The target is a bacterial MEKHLA domain-containing protein.

Target sequence: MKQYPSPENGYLHEHADLLISSYQRLTGKKLIDSRHVDIGKALFDADFVVVSHGTESDPIFNYGNKSALKSFELSWSEFVALPSRKSAKPLDRDERQDLLARVTAFGFIDDYRGLRISSTGRTFWIENATVWNLIDNNGAFRGQAAMFKP

Starting nanobody, numbered sequentially: QVQLVESGGGLVQTGDSLRLSCAASGRTFSLKIMGWFRQAPGKERELVAAIATDPDYPYYADFAKGRFTISRDNAKNMLYLRMSSLKPEDTAVYYCAARPRLGAPRLAGAYDYWGQGTQVTVSS

Predicted complex (target, then binder):
Amino acid sequence: MKQYPSPENGYLHEHADLLISSYQRLTGKKLIDSRHVDIGKALFDADFVVVSHGTESDPIFNYGNKSALKSFELSWSEFVALPSRKSAKPLDRDERQDLLARVTAFGFIDDYRGLRISSTGRTFWIENATVWNLIDNNGAFRGQAAMFKP
Amino acid sequence: QVQLVESGGGLVQTGDSLRLSCAASGRTFSLKIMGWFRQAPGKERELVAAIATDPDYPYYADFAKGRFTISRDNAKNMLYLRMSSLKPEDTAVYYCAARPRLGAPRLAGAYDYWGQGTQVTVSS
């Protein structure tokens, strides 16, 4: 069960740590300022969008912070039931192949540009988005995440 | 557990070409990214070019695009940097580096293995 981030579950602290640590390890940048005491809450409340999905063949979102829920115009329960492919216009074949090659080669990209689709059908353009692989402390692949400024 | 030895540096003139070589030995099959860094006097070490190894995929610093080519010969455990149209500002010690994990190629601190460096001097 994908639970809504709340004080009772530490704002999904373990998943937030996976997102933040993988981001820093791969990009060398900090996703969340290290001065925050509660990283789960800080990530959930951040003014930039963070989303992630798991490893299944047609991945469904398993996290979206408040900025993501606002941008896509979805409740939490609706968001974590949404296949990630339904939130974006498809890339053409050559762009998709190059994207996959770069993410496979380096574990991330930080220059992604794409058109996203909210639940009401509104489209919005994102630029300089970061897409990164989620790697836990044992080296296991847990899915992918994206970050962009709305 | 991985050793890197550079060769091919030297003194050249503006506009010349030069090929640097890096021989890798030891447990090279674990390497995910190999690259060339350079360091001029009084400056920080900076990435020139890198190549992912599975699959091979090159990455270039902006100043290197169109002038430099990184390549590997996996059978010989060799990494190469072919430099053309050299300029005085390319004068530096060039280092071969390698790492066993994915990530941003320009992060010098993420590379576990380094060569001793080879000097390239470009006279005006």

All structures and outcomes here are computed predictions, and none has been measured in an experiment.

## G103A and L107D

Both mutations fall in the binder's CDR3, where Gly103 makes a backbone hydrogen bond with target Phe106 and Leu107 rests against target Gly28. Predicted binding is much weaker, and the starting design remains the template. No reliable pose emerges. Crowding at the glycine or a charge replacing leucine could be responsible.

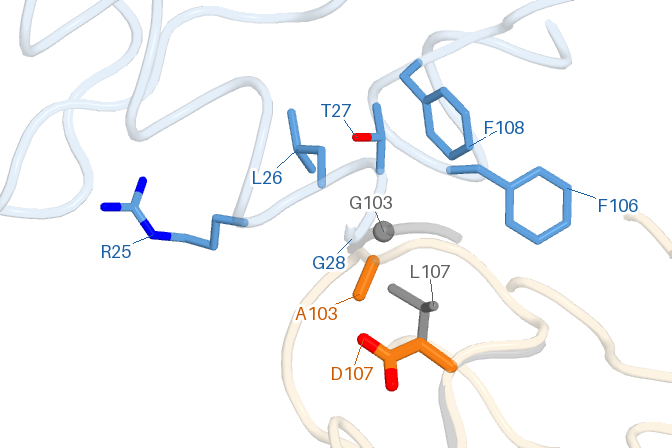
G103A and L107D laid onto the earlier pose, with old side chains gray, new ones orange and target residues, including Gly28 and Phe106, blue. Each close-up shows one of several predicted models, with close polar atoms joined by dashes; some don't hold up in repeat predictions, and the text doesn't count them.

## D54K and P100R

Binder Asp54, in CDR2, only grazes target Thr104, and Pro100, in CDR3, has no lasting contact. The mutant outperforms the template in silico and replaces it. Lys54 and Arg100 engage the target no more than their predecessors, so contacts do not explain the gain.

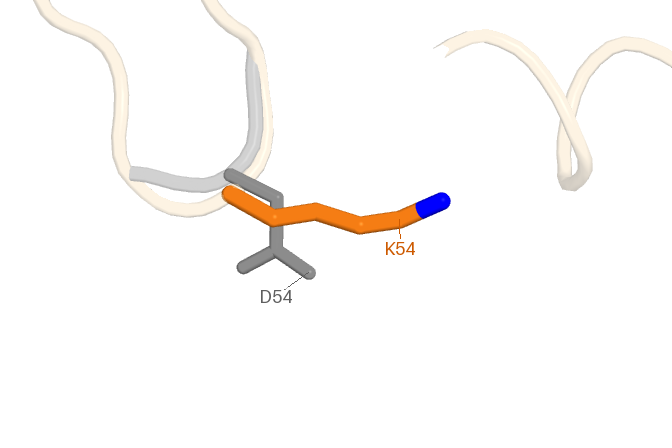
D54K, with no target residue near enough to draw.

## G103I

Isoleucine replaces the binder glycine that bonds to target Phe106. Predicted affinity is far lower, and the mutant cannot be placed with confidence. The loop probably needs glycine's small size or backbone freedom here.

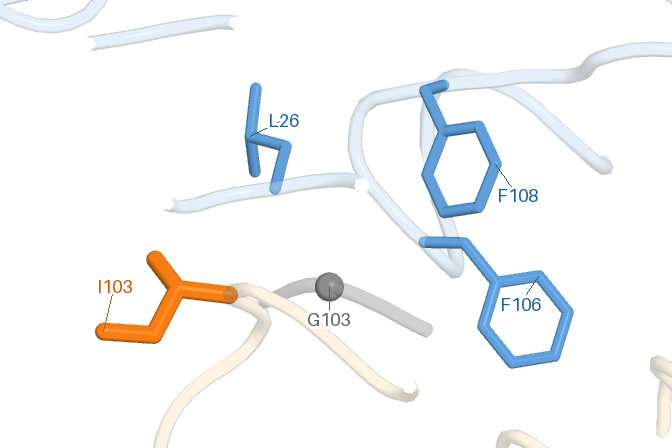
G103I with target Leu26, Phe106 and Phe108.

## G103P and P105K

Binder Gly103 and Pro105 both meet target Phe106, by hydrogen bond and by packing respectively. This mutant underperforms badly in silico. Pro103 touches Phe106 without the bond, and Lys105 finds no stable partner. The pose shifts: binder Ile33 and Ala52 lose their packing, while Tyr59 reaches target Phe108 and Asp62 pairs with target Lys29, close to the like-charged Asp110. These new contacts apparently cannot replace the original fit.

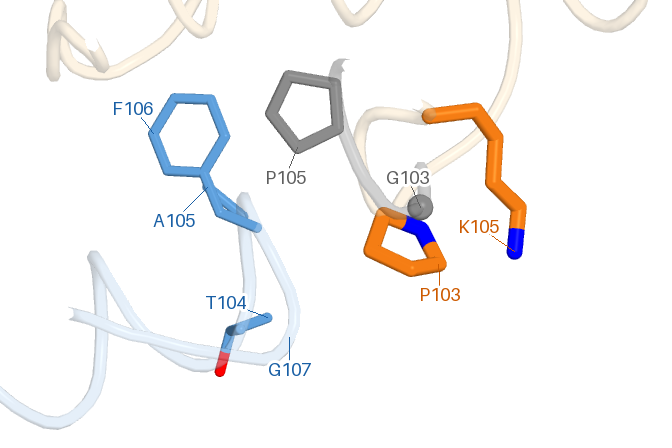
G103P and P105K near target Ala105, Phe106 and Gly107, with the old binder laid onto the new pose.

## I33V

In the binder's CDR1, Ile33 lies against target Phe106. With valine there, predicted binding is much weaker. Val33 still touches the ring, so the lost methyl group may matter for a snug fit, though the contacts alone do not show this.

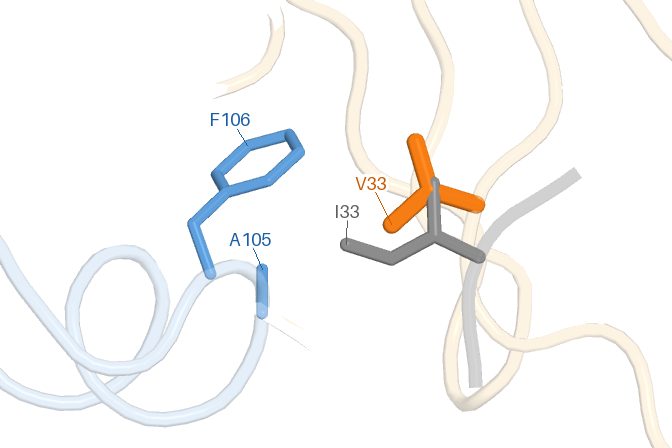
I33V with target Ala105 and Phe106.

## Y57N and L107A

Binder Tyr57, in CDR2, hydrogen-bonds to target Asp98 and covers Ala101, Arg102, Ala105 and Phe106, while binder Leu107 touches target Gly28. Predicted affinity falls steeply, and no dependable pose is found. Both replacements remove nonpolar surface, a plausible cause that cannot be assigned to either alone.

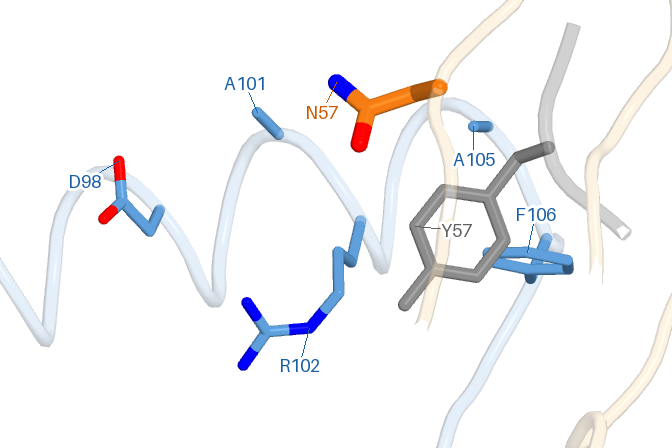
Y57N with target Asp98, Ala101, Arg102, Ala105 and Phe106.

## A104D

Binder Ala104, in CDR3, forms a backbone hydrogen bond with target Leu26 and contacts Thr27 and Phe108. Predicted binding is stronger, and the mutant becomes the template. Asp104 keeps the bond and the Phe108 contact, loses Thr27 and sits near the like-charged target Asp110. Binder Arg106 now forms a salt bridge with Asp110, which may outweigh that repulsion.

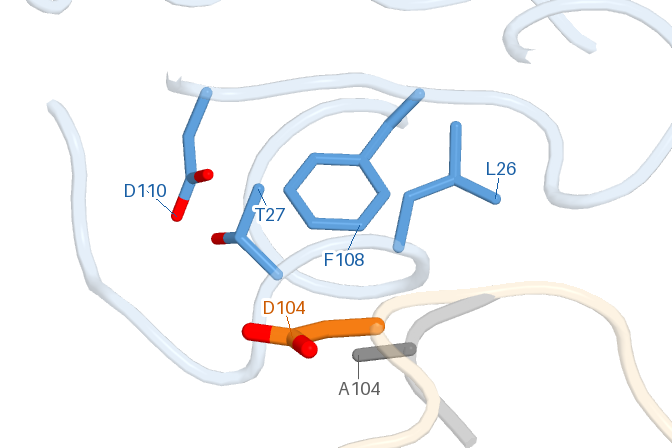
A104D with target Leu26, Thr27, Phe108 and Asp110.

## Y59W and L102V

In the current template, Tyr59 of CDR2 and Leu102 of CDR3 both lean on target Phe106. Predicted affinity is higher, so both mutations are carried forward. Trp59 spans target Phe106 and Phe108, Val102 touches Phe106 and Gly107, and binder Pro55 settles against target Thr104 and Ala105. Broader packing is the likely benefit, although the two mutations' shares are unknown.

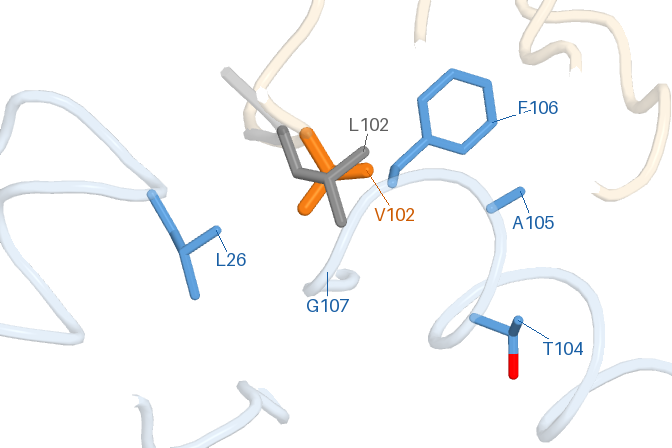
L102V with target Leu26, Thr104, Ala105, Phe106 and Gly107.

## G103I in the Trp59 template

Binder Gly103 still hydrogen-bonds to target Phe106 when isoleucine is tried again. The mutant underperforms the template in silico. Ile103 trades the bond for contact with target Leu26, and binder Asp104 reaches target Thr27. In CDR2, Pro55 loses its packing and Tyr57 leaves Phe106, suggesting that bulk here disturbs the neighboring loop.

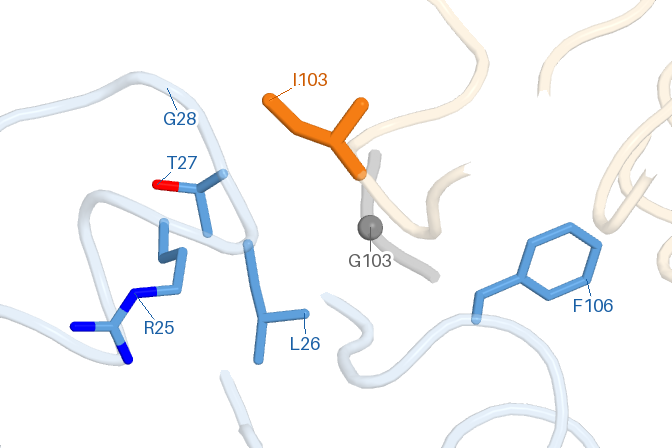
G103I with target Arg25, Leu26, Thr27, Gly28 and Phe106.

## K32R and G103I

Binder Lys32, in CDR1, has no persistent target contact and is mutated along with Gly103, the partner of target Phe106. Predicted binding is far weaker. Ile103 again meets target Leu26, with the same CDR2 losses. Arg32 makes no steady contact, leaving unexplained why the drop exceeds that of G103I alone.

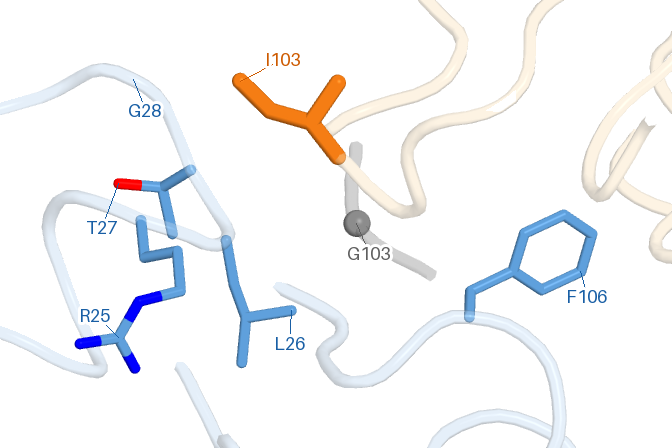
G103I in the K32R mutant, with target Arg25, Leu26 and Phe106.

## L31I and G103I

Here the loss of binder Gly103, bonded to target Phe106, is paired with a change at Leu31, a CDR1 residue without regular target contact. The result is much lower predicted affinity. Ile31 gains no partner, and Ile103 lies against target Arg25 and Leu26. The backbone bond disappears, as does packing of binder Pro55 on target Ala105 and of Tyr57 on Phe106, which probably accounts for part of the decline.

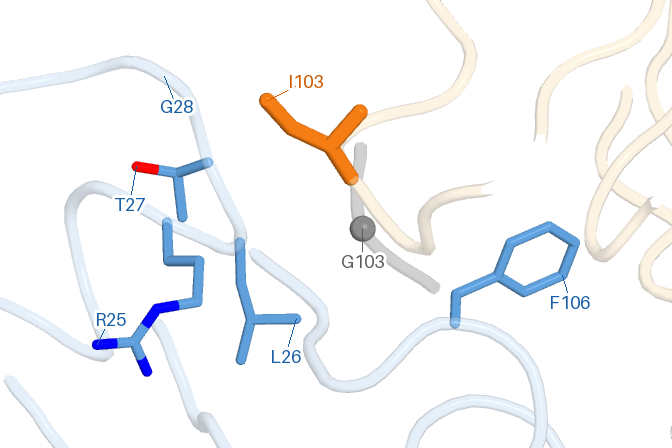
G103I in the L31I mutant, with target Arg25, Leu26 and Phe106.

## Y57I and G103I

Two hydrogen-bonding binder residues change: Tyr57, which reaches target Asp98 and covers the helix beyond it, and Gly103, which binds target Phe106. Predicted binding is weaker. Ile57 loses the Asp98 bond but keeps the packing, Ile103 meets target Leu26, and binder Pro55 lifts away. The decline resembles that of G103I alone in this template, hinting that packing matters more than the hydroxyl at position 57.

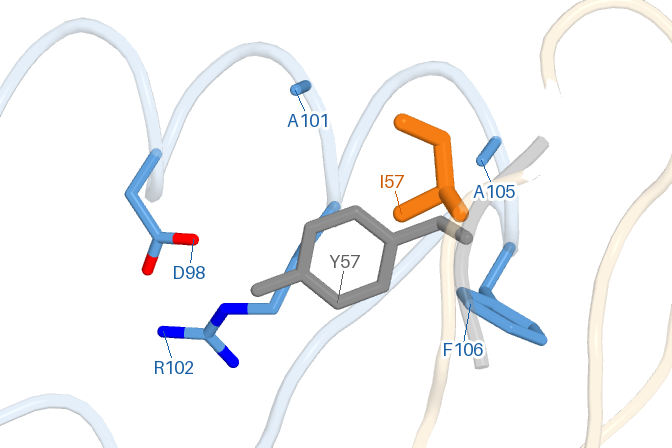
Y57I with target Asp98, Ala101, Arg102, Ala105 and Phe106.

## G103S and R106G

These mutations replace binder Gly103, bonded to target Phe106, and binder Arg106, paired with target Asp110. In silico, the mutant underperforms by a wide margin. Both links vanish, Ser103 touches target Leu26, and binder Leu107 meets target Gly28. Binder Ala52 and Pro55 also lose packing. Even serine may be too much at position 103, though the missing salt bridge clouds that inference.

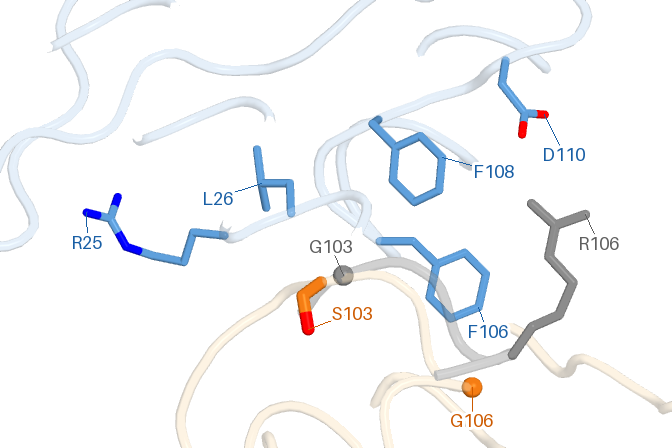
G103S and R106G with target Leu26, Phe106, Phe108 and Asp110.

## I33Y and R106N

Binder Ile33 packs against target Phe106, and binder Arg106 bridges to target Asp110. Predicted affinity is far lower, with no trustworthy pose. Tyrosine may overfill a space that valine underfills, and neutral asparagine cannot form a salt bridge. Either could contribute.

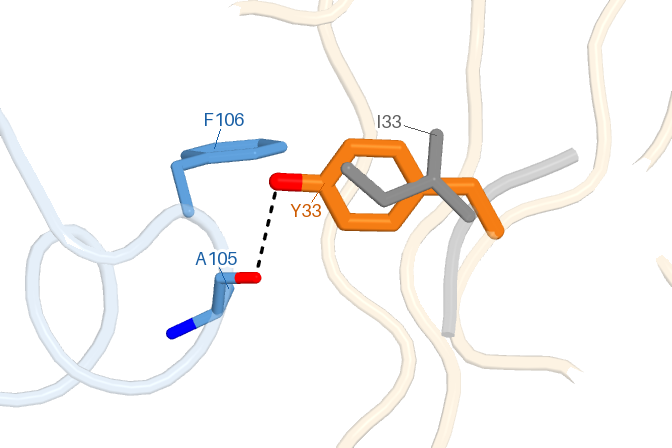
I33Y with target Ala105 and Phe106.

## P58Y and R101W

Binder Pro58, in CDR2, just brushes target Phe106, while Arg101, in CDR3, lies near the similarly charged target Arg25. Predicted binding is much weaker. Tyr58 remains marginal and Trp101 has no steady contact. Removing a repulsion ought to help, so the contacts offer no explanation; altered loop shape is one possibility.

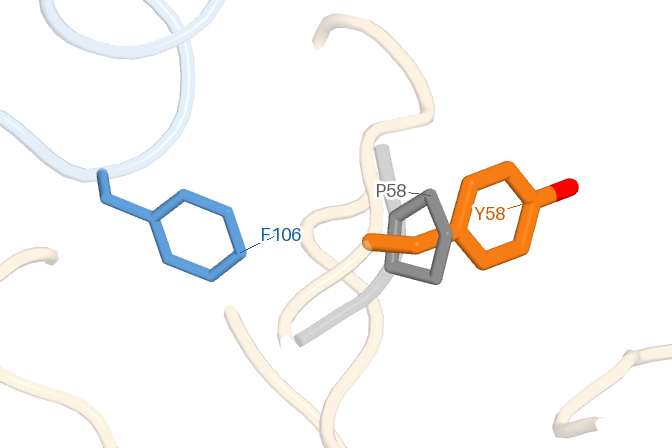
P58Y with target Phe106.

## What the target favors

The best design carries D54K, Y59W, P100R, L102V and A104D, and its predicted binding is much stronger than that of the starting nanobody.

Final sequence: QVQLVESGGGLVQTGDSLRLSCAASGRTFSLKIMGWFRQAPGKERELVAAIATKPDYPWYADFAKGRFTISRDNAKNMLYLRMSSLKPEDTAVYYCAARRRVGDPRLAGAYDYWGQGTQVTVSS

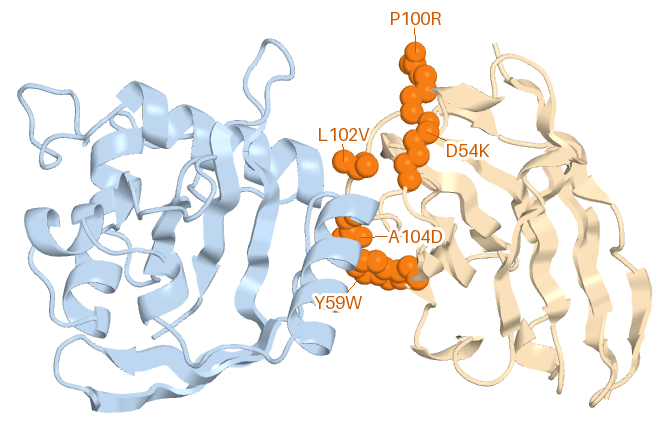
The final complex, with the target pale blue, the binder pale orange and the mutated side chains as orange spheres.

The predictions favor a close-fitting nonpolar cradle for target Phe106, built from binder Ile33, Ala52, Tyr57, Trp59, Val102 and Pro105. Position 33 prefers isoleucine, position 57 appears to need a sizeable side chain along the target helix, and tryptophan at 59 extends coverage to target Phe108.

In the binder's CDR3, they favor glycine at 103, with its backbone bond to target Phe106, and aspartate at 104, whose backbone holds target Leu26. Arginine at 106 supplies a positive partner for target Asp110.

The clearest thing to avoid is a side chain at binder position 103, since every mutant carrying one has lower predicted affinity. Shrinking Ile33 is also disfavored. Removing Arg106, Pro105 or Leu107 looks risky, although these were changed only alongside other residues.